A binder for this site on a bacterial acylphosphatase faces a mixed surface, where a helix bearing charged and greasy side chains lies beside a β-strand. Any polar group it buries there gives up water and needs a new partner, while any nonpolar group has to fit the space available.

The target sequence is: MPTVHYIIAGTVQGVGFRRFVMLNAQRLGLRGFVANLEDGTVECVAQGDMDTISELEMLLRQGPHHSDVTSITCTDVDNSRTYTQFRII

The starting binder, a nanobody, is: EVQLVESGGGLVQAGGSLRLSCAASGFTIRGGNSYWYRQAPGKEREWVAAISSGGSTKYADSVKGRFTISRDNSKNTVYLQMNSLKPEDTAVYYCNVLKIGRGREGVDYWGQGTQVTVSS

Predicted complex (target, then binder):
């Protein structure tokens, strides 16, 4: 099952970013998680259909209206575990 | 070998229209998302529009209803139709593609940009 790991940088913590990601990922039927990292970035793992992951990626780039996404890096994750839901962690 | 080349910028009066093109070579845009960004003098680069691999589109609030992103997979080209242009739209416009890499890091491709100047 396709799984992509994203690191999102910019003004992305303390602006509702994780909630924005969770709500959109759940609506899209994706599995995985979103978390704040100590360096000020947001980590997002999205698992599901690749076209659906692409929809989430556009939303990650946009972000909620008080955020400012300056860069995204991503990696196709080999041998990933199966996620059963999408959570904030 | 991989290139994104923007074209179609120029000088236009307020209220006018321009169509930007971003032609890709060395890879196929069909399998990923394509984005337009812009950077005005003295400002940080900002996201403007996106088109997904499946054809869904999204826009920044400042351009919604005036700009349209589209893609022609047969020409490996993404477009930005800009209508009802305002002086505030003056910027260098960049196209961007994020291509997921196999087993490691995705590759972020940027064009050199095309200048759009909107006079009042």
């Amino acid at each position: 099952m396709p799984t992509v790991h994203y690191i999102i940088a910019g003004t992305v913590q303390g602006v509702g970013f994780r909630r924005f990601v969770m709500l959109n990922a759940q609506r899209l039927g994706l599995r995985g998680f979103v978390a704040n990292l100590e360096d000020g970035t947001v980590e997002c793992v999205a698992q599901g259909d690749m076209d659906t992951i692409s929809e989430l990626e556009m939303l990650l780039r946009q972000g909620p209206h008080h955020s400012d996404v300056t860069s995204i890096t991503c990696t196709d994750v080999d041998n990933s575990r199966t996620y059963t839901q999408f959570r904030i962690i | 070998e991989v290139q994104l080349v923007e074209s179609g910028g120029g000088l236009v009066q307020a209220g006018g229209s321009l169509r930007l093109s971003c032609a890709a070579s060395g890879f196929t845009i069909r399998g990923g998302n394509s984005y337009w960004y812009r950077q005005a003098p003295g400002k940080e680069r900002e996201w403007v529009a996106a088109i997904s691999s499946g054809g869904s589109t999204k826009y920044a609030d400042s351009v919604k209803g005036r700009f349209t992103i589209s893609r022609d997979n047969s020409k490996n080209t993404v477009y930005l139709q800009m209508n009802s242009l305002k002086p505030e739209d003056t910027a260098v416009y960049y196209c961007n593609v994020l291509k997921i890499g196999r087993g490691r890091e995705g590759v972020d491709y940027w064009g050199q940009g095309t200048q759009v100047t909107v006079s009042s």

Residues are numbered sequentially along each chain, not by an antibody scheme. All structures here are computed, and every change in binding reflects how a structure prediction model rates that variant's interface, not a measurement. Each round makes replacements in the parent sequence, the best design up to that point, and is compared with it.

What happens on changing the binder's alanine 50 to isoleucine, in CDR2? The replacement is predicted to impair binding. Ala50 rests against Met58 of the target helix, and the variant cannot be placed reliably on the target. A branched side chain may be too bulky where a methyl group fits. Alanine stays.

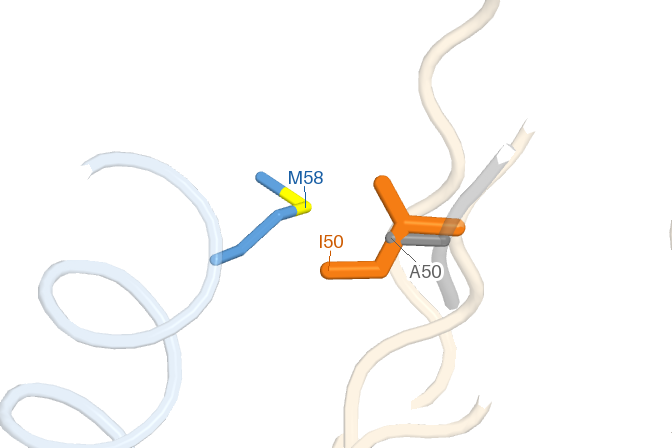
Alanine 50 to isoleucine beside target Met58, with the old side chain gray, the new one orange and target residues blue. These views use one predicted model apiece and draw its polar contacts as dashes; the description keeps to bonds found in a majority of the models.

How does the binder fare with aspartate 108 to tyrosine, in CDR3? Predicted affinity is far lower. Asp108 forms a salt bridge with the target's Arg61, which a neutral tyrosine cannot reproduce. The variant has no dependable modelled arrangement, but losing that charge pair is a plausible cause. The parent sequence is kept.

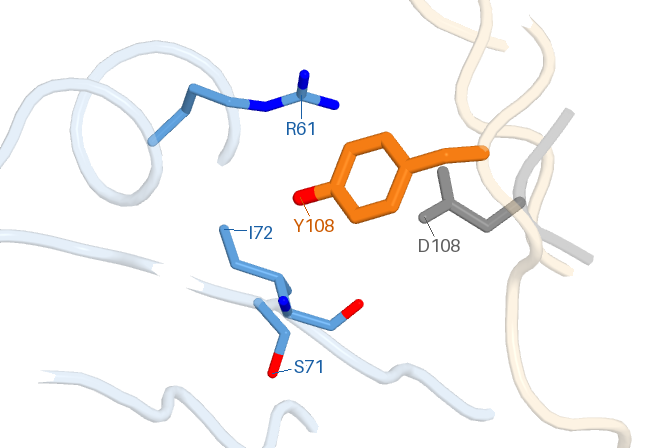
Aspartate 108 to tyrosine, with target Arg61, Ser71 and Ile72.

What does glutamate 105 to leucine do in CDR3? Predicted binding is essentially unchanged. Both side chains only graze the target's Cys74 and Thr75, so exchanging a charge for a hydrocarbon probably has little to act on. Glutamate remains.

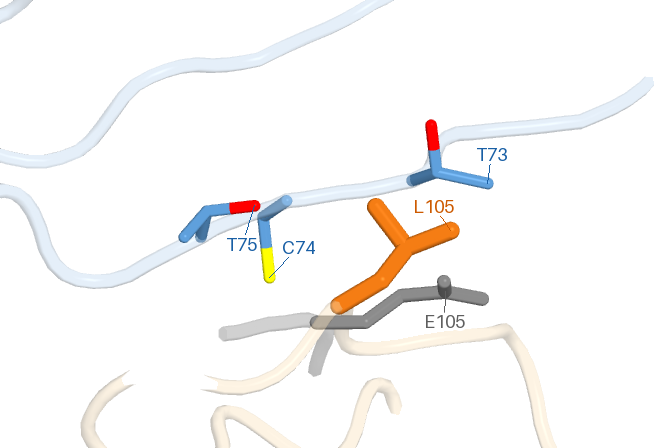
Glutamate 105 to leucine, with target Thr73, Cys74 and Thr75.

What follows from glycine 106 to lysine, also in CDR3? This is computed to be unfavorable. Gly106 makes a backbone-to-backbone hydrogen bond with Cys74 on the target strand, whereas the lysine variant's position is uncertain. Glycine may allow a close approach or a backbone shape that lysine hinders, and it is retained.

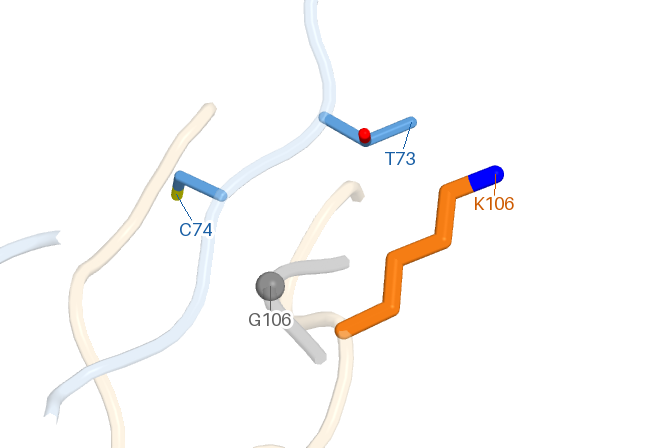
Glycine 106 to lysine, with target Thr73 and Cys74.

What comes of pairing lysine 58 to tryptophan in CDR2 with arginine 104 to aspartate in CDR3? The predicted effect is strongly negative. In the parent sequence, Lys58 lies against the target's Met58 and Leu59, and the backbone of Arg104 hydrogen-bonds to Thr75. No trustworthy complex emerges for the variant. Removing positive charge near an acidic surface could hurt, as could the bulky ring, but the replacements cannot be judged separately. Neither is kept.

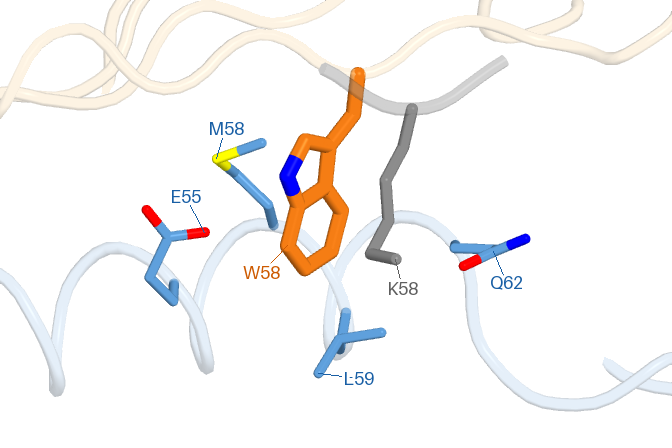
Lysine 58 to tryptophan, with target Glu55, Met58, Leu59 and Gln62.

What is the effect of isoleucine 100 to valine in CDR3? Predicted affinity is about the same. Ile100 packs against the target's Val4, Met50 and Asp76, while the shorter valine meets Cys74 and Asp76. One patch of contact seems able to stand in for another. The parent sequence keeps isoleucine.

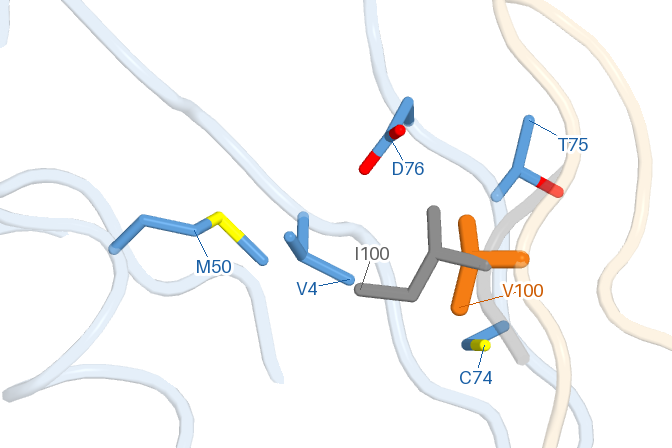
Isoleucine 100 to valine, with target Val4, Met50 and Cys74 to Asp76.

How does a round combining lysine 58 to arginine and glutamate 105 to arginine turn out? It is predicted to improve binding. Arg58 preserves the lysine's packing on the target's Met58 and Leu59 and adds a hydrogen bond to Gln62, as suits its broad guanidinium group. Arg105 only brushes the target strand from Thr73 to Thr75. The new bond and the more positive charge may both help, though neither replacement is isolated. Both enter the parent sequence.

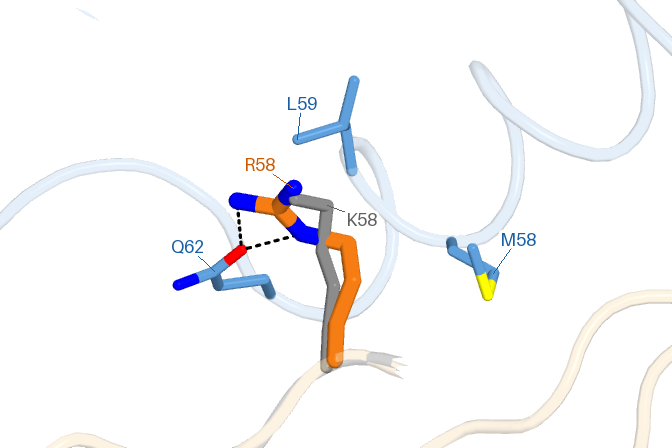
Lysine 58 to arginine, with target Met58, Leu59 and Gln62.

What results from asparagine 33 to tyrosine in CDR1, together with leucine 98 to tyrosine and isoleucine 100 to valine in CDR3? The combination is computed to be highly unfavorable. Asn33 hydrogen-bonds to the target's Glu57 and the backbone of Ser54, Leu98 packs on Glu57 and Cys74, and Ile100 now meets Val4, Cys74 and Asp76. The model cannot settle on a placement for the variant. Since valine was tolerated earlier, crowding by one or both tyrosines is the likelier cause. The set is discarded.

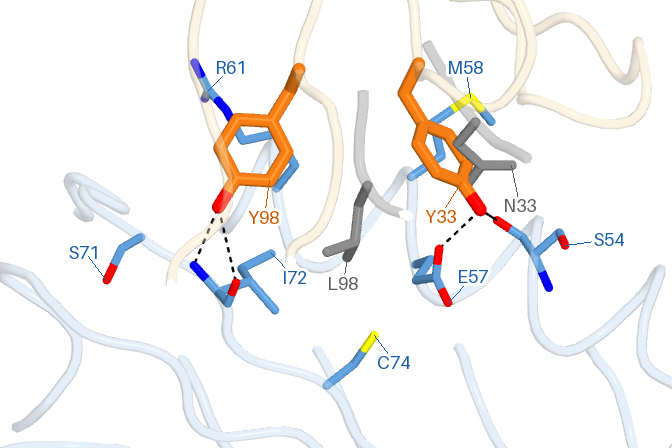
Asparagine 33 to tyrosine and leucine 98 to tyrosine, with target residues including Ser54, Glu57 and Cys74.

What about isoleucine 100 to leucine? The predicted effect is neutral. Leucine keeps the packing on the target's Cys74 and Asp76 but loses Val4. As with valine, the exact branching appears to matter little, and isoleucine stays.

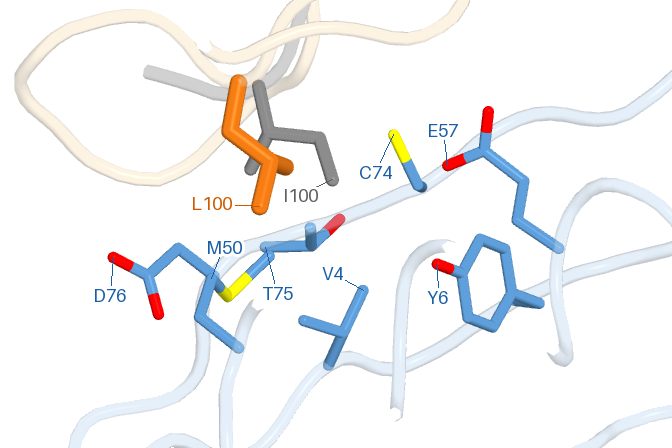
Isoleucine 100 to leucine, with target residues including Val4, Cys74 and Asp76.

Where does serine 52 to arginine, in CDR2, leave the design? Predicted affinity is much lower. Ser52 hydrogen-bonds to the target's Glu55 and touches Met58. Arginine might seem a natural partner for glutamate, yet the variant has no convincing bound position. Perhaps its long, charged side chain cannot lie against this part of the helix while finding partners for its tip. Serine is retained.

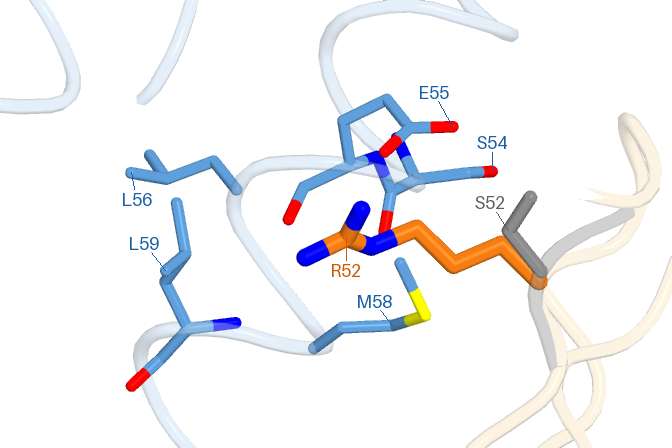
Serine 52 to arginine, with the variant laid onto the earlier design's pose near target Ser54, Glu55 and Met58.

What does valine 107 to threonine bring to CDR3? The predicted effect is positive. Val107 has no consistent contact with the target, and threonine merely skims Ile72 and Thr73. The gains lie elsewhere in the loop: Gly101 makes backbone-to-backbone hydrogen bonds with the target's Cys74 and Asp76, and Ile100 packs on Thr75. Trading a methyl for a hydroxyl may help the loop settle along the strand. Thr107 is carried forward.

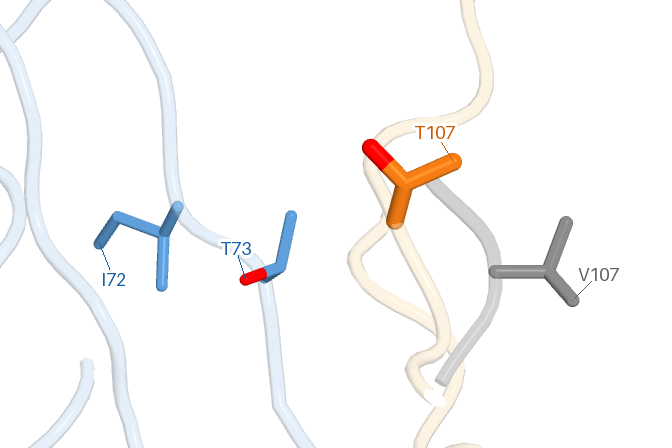
Valine 107 to threonine, with target Ile72 and Thr73.

How do leucine 98 to methionine and glycine 106 to lysine perform together? They are predicted to impair binding. Met98 keeps the target's Glu57 and Cys74 but exchanges Ile72 for Arg61. Lys106 lies against Cys74 without the glycine's backbone hydrogen bond, and the binder's Gly101 also loses its bond to Cys74. Weakened strand pairing would fit the earlier result for lysine alone, while methionine's share is unknown. Neither is adopted.

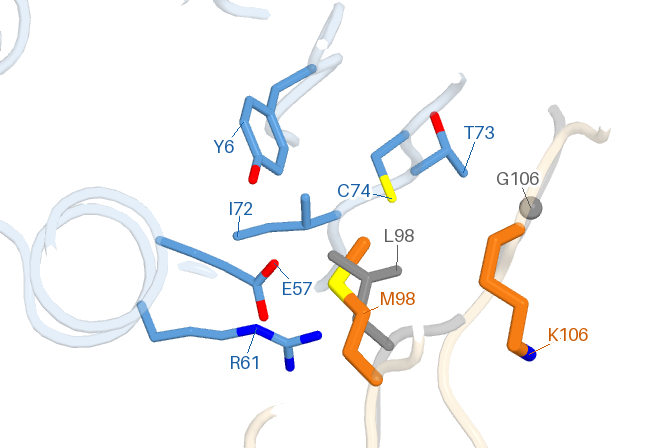
Leucine 98 to methionine and glycine 106 to lysine, with target residues including Glu57, Arg61, Ile72 and Cys74.

What is the consequence of arginine 102 to asparagine in CDR3? Predicted affinity hardly moves. Arg102 only grazes the target's Thr75 and Asp76, and asparagine makes no lasting contact. The binder's Gly101 loses its backbone bonds to the strand, but Arg104 gains one with Asp76, which may compensate. Arginine stays.

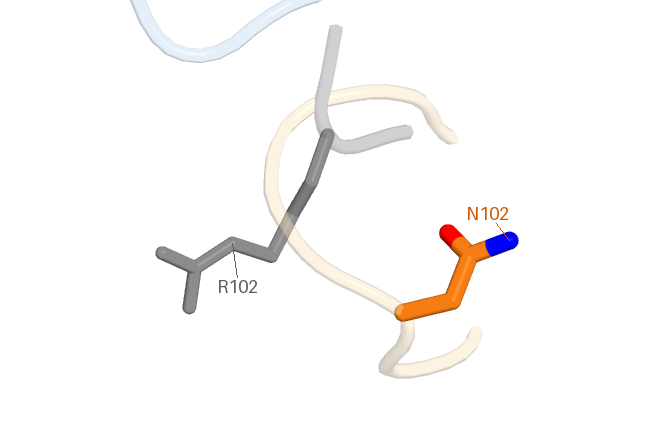
Arginine 102 to asparagine, with the old binder laid onto the new pose and no target residue close enough to draw.

How does the design respond to serine 52 to phenylalanine? The replacement is computed to be favorable. Serine's hydrogen bond to the target's Glu55 disappears, but the ring spreads over Asp51, Ser54, Glu55 and Met58. Among the shifts nearby, the binder's Trp47 comes to rest on Met58 and its Ser56 hydrogen-bonds to Asp51. Size alone therefore seems not to explain the arginine result: a flat, neutral ring can cover the helix, including the hydrocarbon portions of its polar residues. Phe52 joins the parent sequence.

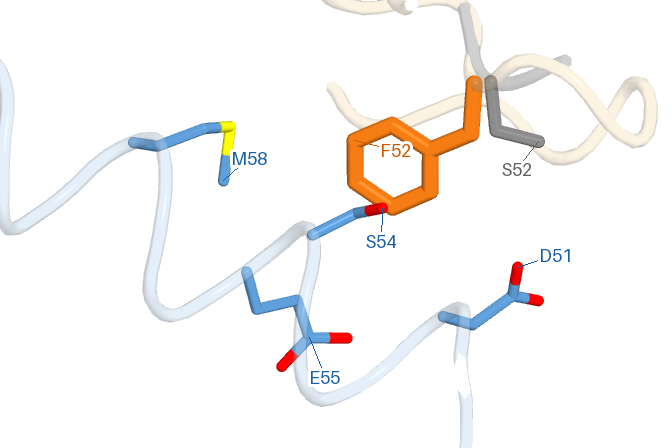
Serine 52 to phenylalanine, with the old binder laid onto the new pose beside target Asp51, Ser54, Glu55 and Met58.

What happens when glycine 32 to serine in CDR1 accompanies isoleucine 100 to leucine and glycine 101 to tyrosine in CDR3? Predicted affinity is higher. Position 32 has no regular target contact before or after, and Leu100 packs on the target's Cys74, Thr75 and Asp76 as isoleucine does. Tyr101 keeps the backbone bond to Asp76 but gives up those to Cys74 and Thr75, while the binder's Gly103 gains one with Asp76. These contacts do not clearly explain the gain, and no single replacement can take the credit. All three are carried forward.

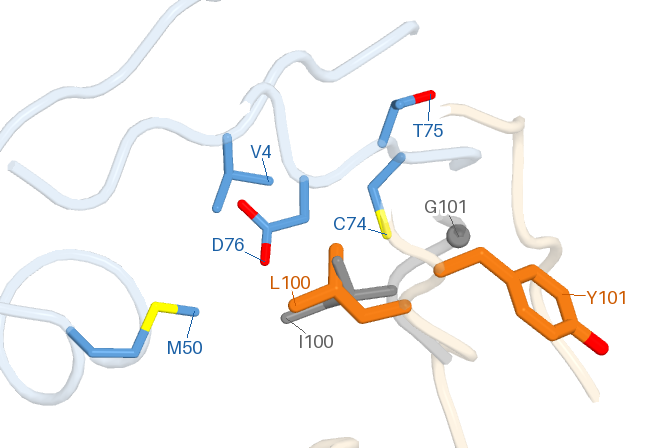
Isoleucine 100 to leucine and glycine 101 to tyrosine, with target Val4, Met50 and Cys74 to Asp76.

What is the outcome of serine 56 to asparagine in CDR2, with arginine 105 to asparagine and aspartate 108 to tryptophan in CDR3? The round is predicted to impair binding severely. Asn56 extends serine's contact with the target's Asp51, while Asn105 still touches Thr73 but lacks the hydrogen bond that Arg105 now makes there. Trp108 packs on Glu57, Arg61 and Cys74, at the cost of the salt bridge to Arg61 and the backbone-to-backbone bond with Ile72. The binder's Asn33 and Leu98 also lose contacts with Glu57. The earlier tyrosine result makes position 108 the leading suspect, although it is not isolated here. The parent sequence stands.

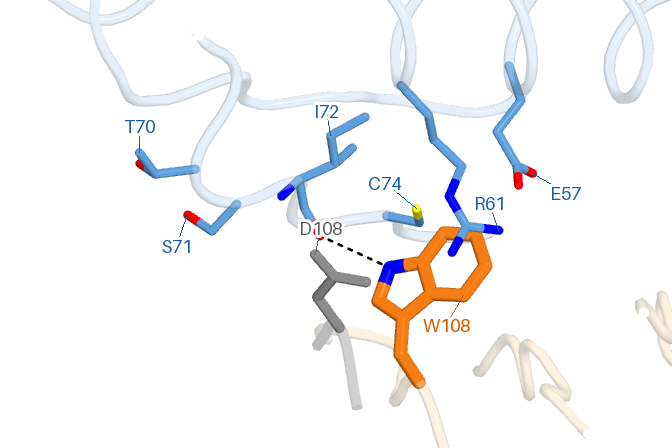
Aspartate 108 to tryptophan, with target residues including Glu57, Arg61, Ile72 and Cys74.

What does leucine 100 to alanine do? The predicted effect is negative. Leucine packs along the target's Cys74, Thr75 and Asp76, whereas alanine scarcely reaches Cys74 and Asp76, and the binder's Gly103 loses its backbone bond to Asp76. Valine, isoleucine and leucine all seem large enough to support the loop here, but a lone methyl does not. Leucine is kept.

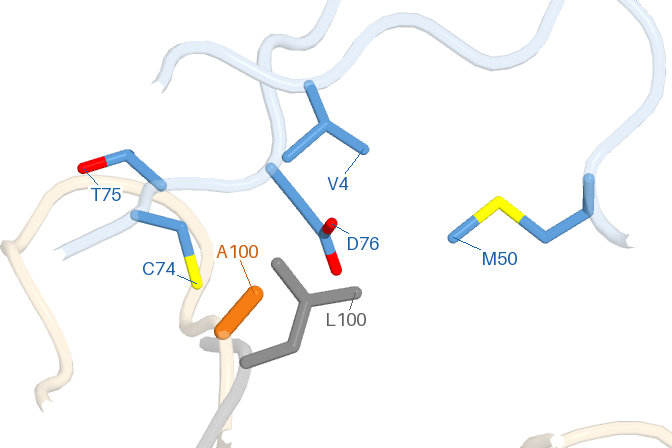
Leucine 100 to alanine, with target Val4, Met50 and Cys74 to Asp76.

The best design overall carries the new residues Ser32, Phe52, Arg58, Leu100, Tyr101, Arg105 and Thr107. Its interface is modelled with confidence, and its predicted binding is far better than that of the starting nanobody.

Its sequence is: EVQLVESGGGLVQAGGSLRLSCAASGFTIRGSNSYWYRQAPGKEREWVAAIFSGGSTRYADSVKGRFTISRDNSKNTVYLQMNSLKPEDTAVYYCNVLKLYRGRRGTDYWGQGTQVTVSS

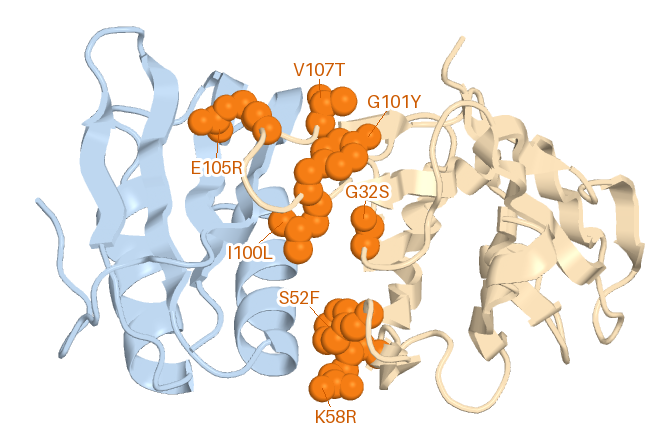
The final complex, with the target pale blue, the binder pale orange and side chains that differ from the start as orange spheres.

Against the target helix, the predictions favor a flat aromatic side chain at binder position 52 and a small one at 50. The binder's Tyr35 and Trp47 help cover the target's Met58, and polar partners meet the surrounding acids: Asn33 and Tyr35 for Glu57, Ser56 for Asp51, and Arg58, which ends up in a salt bridge, for Glu55. The target's Arg61 calls for a carboxylate at binder position 108.

Along the target strand from Ile72 to Asp76, the predictions favor CDR3 backbone hydrogen bonding, with glycine at binder position 106, threonine at 107 and a medium-sized aliphatic side chain at 100. Leu98 bridges helix and strand, while positions 102 and 105 appear more tolerant. The replacements to avoid are isoleucine at 50, arginine at 52, alanine at 100, lysine at 106 and an aromatic ring at 108. Large rings at 33, 58 and 98 are also suspect, though they appear only in combination with other changes.